# A nanobody against a DnaA C-terminal domain protein

The binder covers a mostly helical surface, rich in charged and polar side chains, on the chromosomal replication initiator DnaA C-terminal domain-containing protein of Flavilitoribacter nigricans. All structures and binding outcomes here come from computation, not experiment.

Target: MKSKSISKWIFSAGGFKPCAAGTFQKNRSMKDKQVIEELRGIEKQIADLRFRLSDNKQRYLGRLAEIICEVFNITEEQLTGPERNPEYTDARFAFSFFARKHFTWKEIGEALGDRDHSTAKYQHTRYLELHGTDLVFTQKADQVQAKITEYEYE

Starting nanobody: QVQLQESGGGLVQAGGSLRLSCAASGRTLSINIMAWFRQTPGKEREFVAAIERLEGNTLYADSVKGRLTISRGNAKNTVSLQMNVLKPDDTAVYYCAAKLSAESEDYDYWGQGTQVTVSS

Backbone model:
Amino acid sequence: MKSKSISKWIFSAGGFKPCAAGTFQKNRSMKDKQVIEELRGIEKQIADLRFRLSDNKQRYLGRLAEIICEVFNITEEQLTGPERNPEYTDARFAFSFFARKHFTWKEIGEALGDRDHSTAKYQHTRYLELHGTDLVFTQKADQVQAKITEYEYE
Amino acid sequence: QVQLQESGGGLVQAGGSLRLSCAASGRTLSINIMAWFRQTPGKEREFVAAIERLEGNTLYADSVKGRLTISRGNAKNTVSLQMNVLKPDDTAVYYCAAKLSAESEDYDYWGQGTQVTVSS
């Protein structure tokens, strides 16, 4: 439930009343207190909207991580960890590719255990090199795609 | 599964500062929001502060605004609560909590709590 009157008041150039209309009492402290409370209400509404805007993106990230771990048969600790075993690195390649749909290189790197943006970009390139040329990788990548499509159709 | 572990609690004099830390482990990529709550004996848990993961947006209880600051910690999957100009009223058990969706009413995971005691 949202208040439309606050939005109209903020965007209106006529927010100030003529002096004659506003002079019945000189208690500026009470008027200022009401305005401050209104501003705090707007600030909370803005924070709520920002939290909600990021929610869909964050849920995709969590679901993608689950799918990658399931298909590549690894744990999230292994996915985001420093070990360079082929099964873990292949999973990171796939993660970087599918996350790119919604995330910046920096965000992808941070999600993968605070790797930098250049690592995320490299991993995306590795996906492109392996998909369609490495049979096992391609089969796993196609499973991930199918599960992502299923999630998004819901 | 997510586990949360608080640290940094202790005894401090009024006017002092303290920094709490919360480390998340397990399926941390599913966490959307991390928050601090506090509880004094005989009262319900009180919201203190929250930070969302992707953009770092924050929300504070009015009672702590300007004195307490939530931020991402230096360590992976951590958040911190910097507590300045502490008052005896800030004495409580502080809990870390994590939430998978901003639209959910409830926090999904809770730490065991860390005691903060502010003496006169």

Numbering runs sequentially along each chain, not by an antibody scheme. Each step mutates the running best, initially the starting nanobody.

## Step 1: Ser101Ile

In the binder's CDR3 loop, Ser101 hydrogen bonds to target Asp55. The Ser101Ile variant is predicted to engage the target less strongly than the running best. Isoleucine rests against target Arg59 instead. A branched, wholly nonpolar side chain probably suits this charged spot poorly.

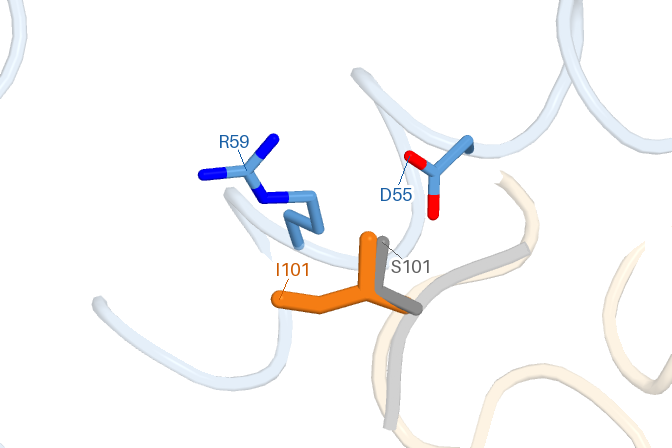
Ser101Ile near target Asp55 and Arg59, with the old side chain gray, the new one orange and target residues blue. Each close-up shows one of several predicted models, with close polar atoms joined by dashes; the description keeps to bonds found in a majority of the models.

## Step 2: Asn57Arg and Ser101Ile

Binder Asn57, in CDR2, lies against target Arg50 and Phe51, while Ser101 bonds to target Asp55. Following both mutations, the binder is expected to bind far less tightly. No reliable bound arrangement emerges, so the contacts offer no explanation.

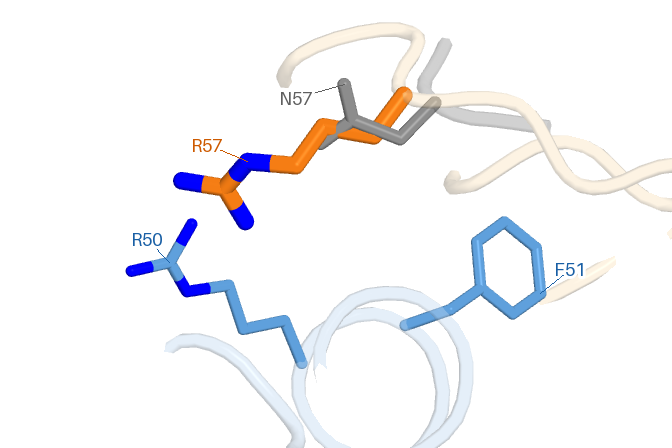
Asn57Arg beside target Arg50 and Phe51.

## Step 3: Asn57Arg

Here only binder Asn57, the neighbor of target Arg50 and Phe51, changes. The binder bearing Asn57Arg is modelled as engaging less tightly than the running best. The arginine finds no stable partner and the binder shifts, parting its Ile33 from target Phe51 and its Asp62 from target Lys44. A long, positive side chain may fit badly beside target Arg50.

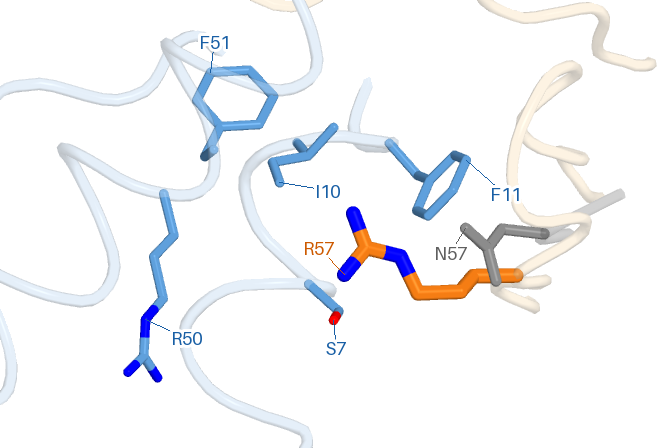
Asn57Arg with target Arg50, Phe51 and nearby Phe11.

## Step 4: Asn32Gly and Leu54Ile

Binder Asn32, in CDR1, hydrogen bonds to target Asp55 and touches Gln58. Leu54, in CDR2, nestles among target Ser54, Lys57, Gln58 and Phe103. If both mutations are made, predicted binding is better, and this becomes the running best.

Glycine only grazes target Gln58, isoleucine keeps all of leucine's partners, and binder Arg53 gains a hydrogen bond to target Gln58. The loops may settle more comfortably around that glutamine, but neither mutation can be credited alone.

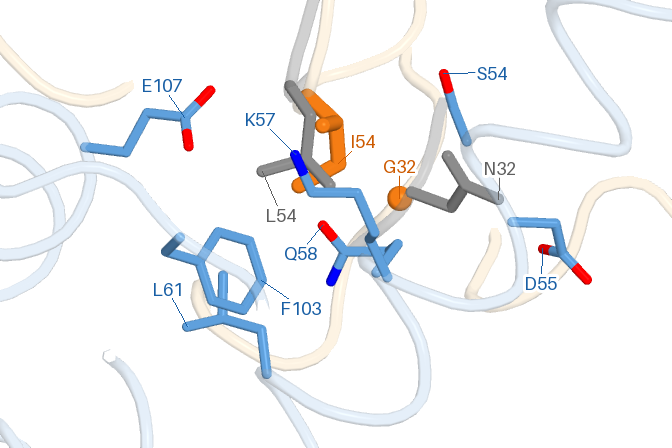
Leu54Ile and Asn32Gly near target Ser54, Asp55, Lys57, Gln58 and Phe103.

## Step 5: Leu100Asn

Binder Leu100, in CDR3, only brushes target Asp55 and Gln58. According to the prediction, the Leu100Asn variant binds better than the running best, and it is carried forward. Asparagine makes equally faint contact, so the contacts do not explain the gain. Perhaps a polar group is more at home here.

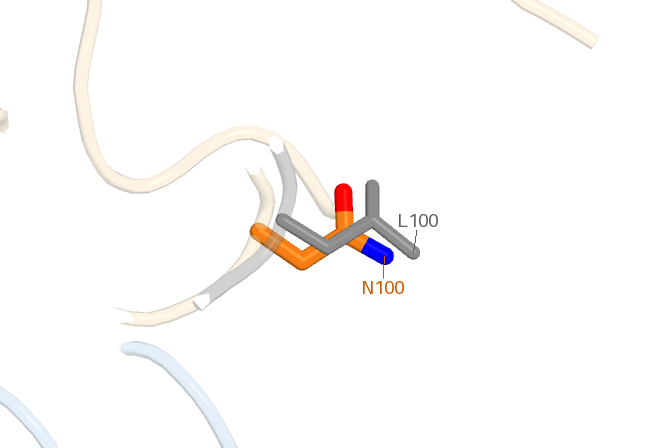
Leu100Asn, with no target residue close enough to be drawn.

## Step 6: Glu55Gly

Binder Glu55, in CDR2, sits near the like charge of target Glu107. The Glu55Gly variant is predicted to engage the target far less strongly than the running best.

Glycine hardly reaches target Glu107 and Glu110, and the binder moves. Its Ile54 leaves target Ser54 and Lys57 for Glu107, and its Arg53 loses the bond to target Gln58. Added loop flexibility may cost more than removing the repulsion gains.

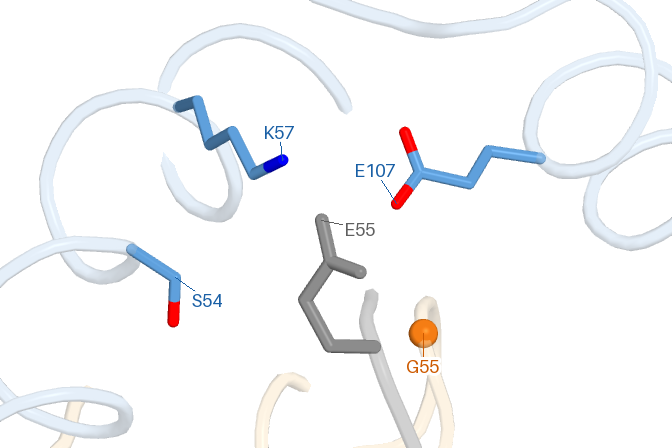
Glu55Gly near target Ser54, Lys57 and Glu107.

## Step 7: Asn57Asp

Binder Asn57 still rests on target Arg50 and Phe51. Following Asn57Asp, the binder is expected to bind much less tightly. Aspartate keeps both contacts and binder Glu55 gains a salt bridge to target Lys57, but binder Leu59 loses target Phe51. These changes hardly explain so large a drop, though a charge against the phenylalanine ring may be costly.

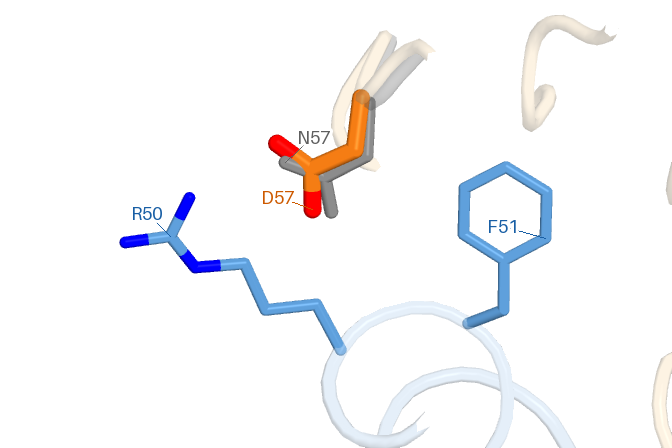
Asn57Asp beside target Arg50 and Phe51.

## Step 8: Thr28Leu and Ala102Thr

In CDR1, binder Thr28 hydrogen bonds through its backbone to target Glu76. In CDR3, Ala102 touches target Phe51 and Asp55, bonding to the latter through its backbone. The binder bearing both mutations is modelled as engaging far less tightly than the running best.

Leucine keeps the backbone bond, but threonine moves to target Arg59 and Gly62. As the binder shifts, its Glu52 and Arg53 lose their hydrogen bonds to target Ser54 and Gln58. This step alone cannot divide the blame.

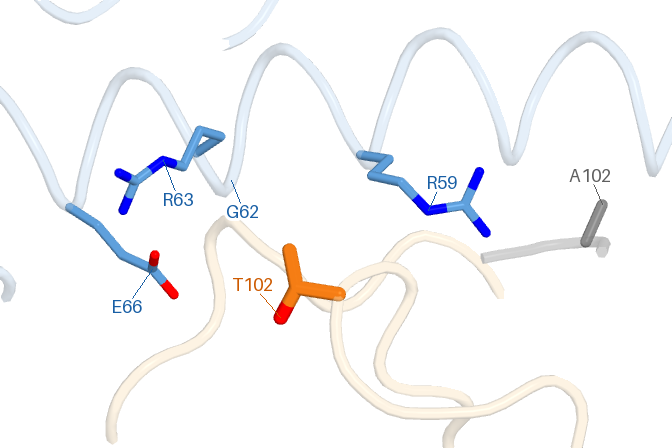
Ala102Thr near target Arg59 and Gly62, with the old binder overlaid on the new pose.

## Step 9: Ala102Thr

Now only binder Ala102, set against target Phe51 and Asp55, changes. If Ala102Thr is made, predicted binding is poorer. Threonine again moves to target Arg59, and in the shifted complex binder Asn57 loses target Phe51, while Arg53 and Ile54 lose contacts with target Gln58. The site probably lacks room for a branched side chain. The previous step's larger drop suggests Thr28Leu added a cost there.

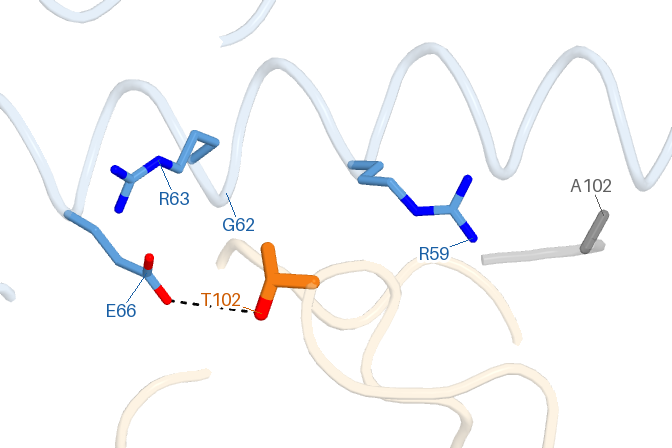
Ala102Thr near target Arg59 and Gly62, with the old binder superimposed on the new pose.

## Step 10: Leu29Pro

Binder Leu29, in CDR1, packs against target Ala65, Glu76 and Ala111, and its backbone hydrogen bonds to Gln58 and Glu76. According to the prediction, the Leu29Pro variant binds far worse than the running best. No dependable placement is found. Proline lacks a backbone NH and leucine's reach, so it plausibly disrupts both bonding and packing.

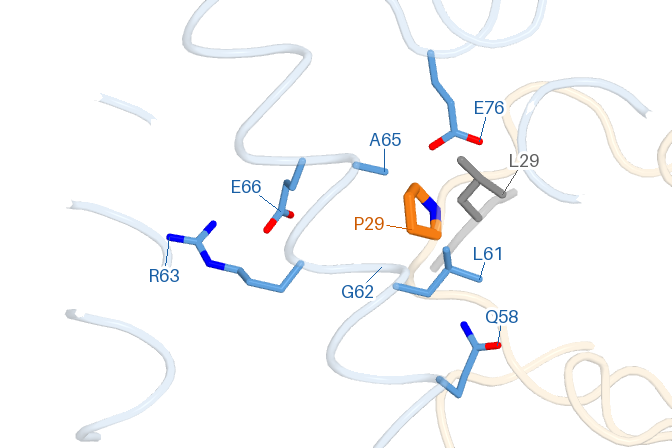
Leu29Pro overlaid on the earlier pose, near target Gln58, Ala65 and Glu76.

## Step 11: Asn57Pro

Proline replaces binder Asn57 at its contact with target Arg50 and Phe51. The Asn57Pro variant is predicted to engage far less strongly than the running best. Its position on the target is uncertain, and the rigid ring may distort CDR2. With arginine and aspartate also disfavored, a small, neutral amide seems to fit best here.

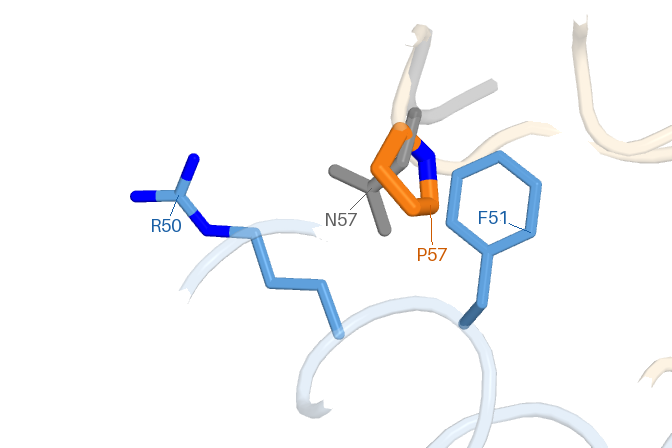
Asn57Pro overlaid on the earlier pose, beside target Arg50 and Phe51.

## Step 12: Glu52Asn and Ser101Lys

Binder Glu52, in CDR2, lies against target Phe51 and hydrogen bonds to Ser54. Binder Ser101 now bonds to both target Asp55 and Arg59. Following these mutations, the binder is expected to bind far less tightly. No trustworthy complex emerges. Lysine might repel target Arg59 and asparagine might fall short of target Ser54, but neither is tested alone.

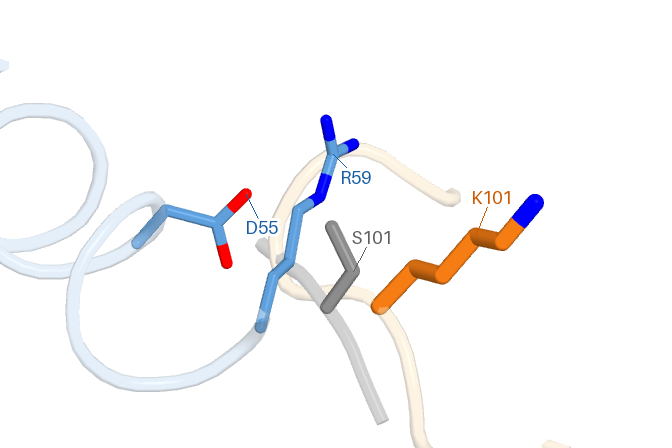
Ser101Lys overlaid on the earlier pose, near target Asp55 and Arg59.

## Step 13: Gly32Asn and Ile54Phe

Binder Gly32 only skims target Gln58, while Ile54 sits among target Ser54, Lys57, Gln58 and Phe103. The binder bearing both mutations is modelled as engaging less tightly than the running best.

The restored asparagine bonds to target Ser54 and Asp55, and phenylalanine adds target Leu61 to isoleucine's partners. However, binder Glu52 and Arg53 lose their bonds to target Ser54 and Gln58. The combined bulk may displace interactions worth more than those it adds.

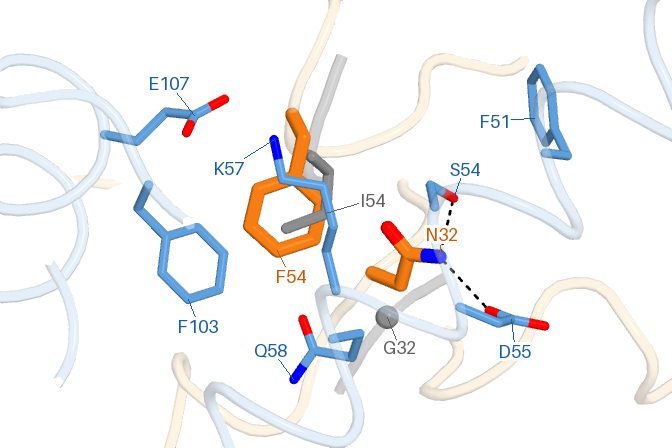
Ile54Phe and Gly32Asn near target Ser54, Asp55, Lys57, Gln58 and Phe103.

## Step 14: Leu29Ile

Binder Leu29 packs against target Ala65, Glu76 and Ala111, with backbone bonds to Gln58 and Glu76. If Leu29Ile is made, predicted binding is poorer. Isoleucine keeps both bonds and reaches target Leu61, Thr80 and Phe95, but loses Ala111. The contacts do not clearly explain the decline, though leucine's shape may fit this hollow better.

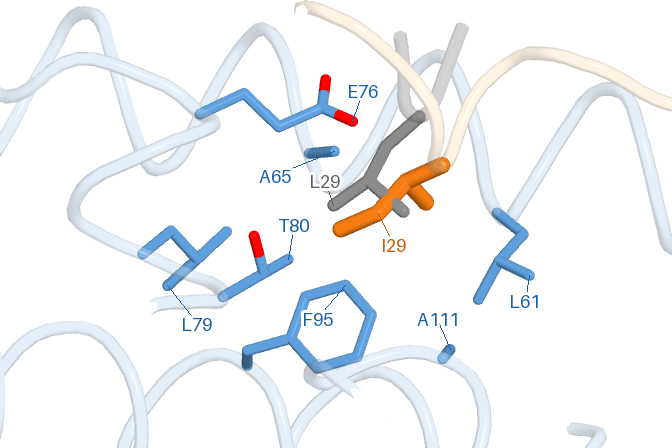
Leu29Ile among target Leu61, Ala65, Glu76, Thr80, Phe95 and Ala111.

## Step 15: Ser101His

Binder Ser101 hydrogen bonds to target Asp55 and Arg59. According to the prediction, the Ser101His variant binds better than the running best, and it is kept.

Histidine gives up those bonds and lies against target Gln58 and Arg59. Binder Ala102 trades its packing on target Asp55 for Arg52, and binder Glu103 gains a backbone bond to target Asp55. A flat, polar ring may cover this charged surface in a way isoleucine cannot.

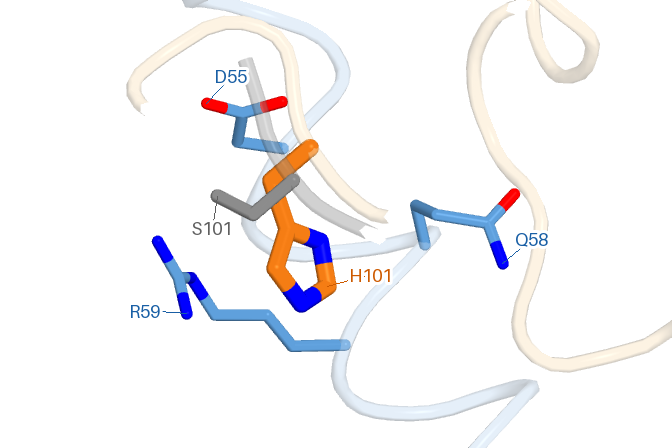
Ser101His near target Asp55, Gln58 and Arg59.

## What this target wants from a binder

The best design carries Asn32Gly, Leu54Ile, Leu100Asn and Ser101His. It is predicted to bind far better than the starting nanobody, with a confidently modelled interface.

Final nanobody: QVQLQESGGGLVQAGGSLRLSCAASGRTLSIGIMAWFRQTPGKEREFVAAIERIEGNTLYADSVKGRLTISRGNAKNTVSLQMNVLKPDDTAVYYCAAKNHAESEDYDYWGQGTQVTVSS

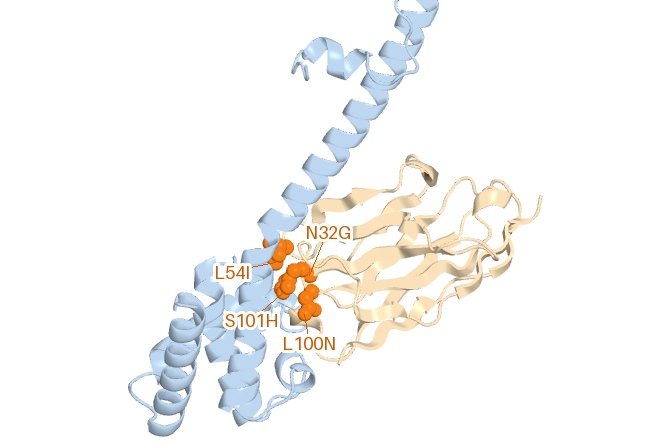
The final complex, with the target pale blue, the binder pale orange and side chains that differ from the start as orange spheres.

The predictions favor surrounding target Phe51 with binder Ile33, Ala50, Glu52, Asn57, Leu59 and Ala102. Among the residues tried, binder position 57 does best with neutral asparagine and 102 with small alanine. In CDR1, Thr28 and Leu29 hold target Glu76, with leucine's shape preferred for the hollow by target Ala65 and Ala111.

Around target Gln58, the predictions favor binder Gly32 paired with aliphatic Ile54, alongside a hydrogen bond from Arg53. In CDR3 they favor polar Asn100 and the ring of His101, with backbone bonds from the next two residues to target Asp55. Binder Asp62 and Glu103 form salt bridges with target Lys44 and Arg59, respectively.

The predictions disfavor proline at binder positions 29 and 57, either charge at 57, glycine at 55, and the branched replacements tried at 29, 101 and 102. Neither adding contacts nor removing an apparent repulsion guarantees a better design.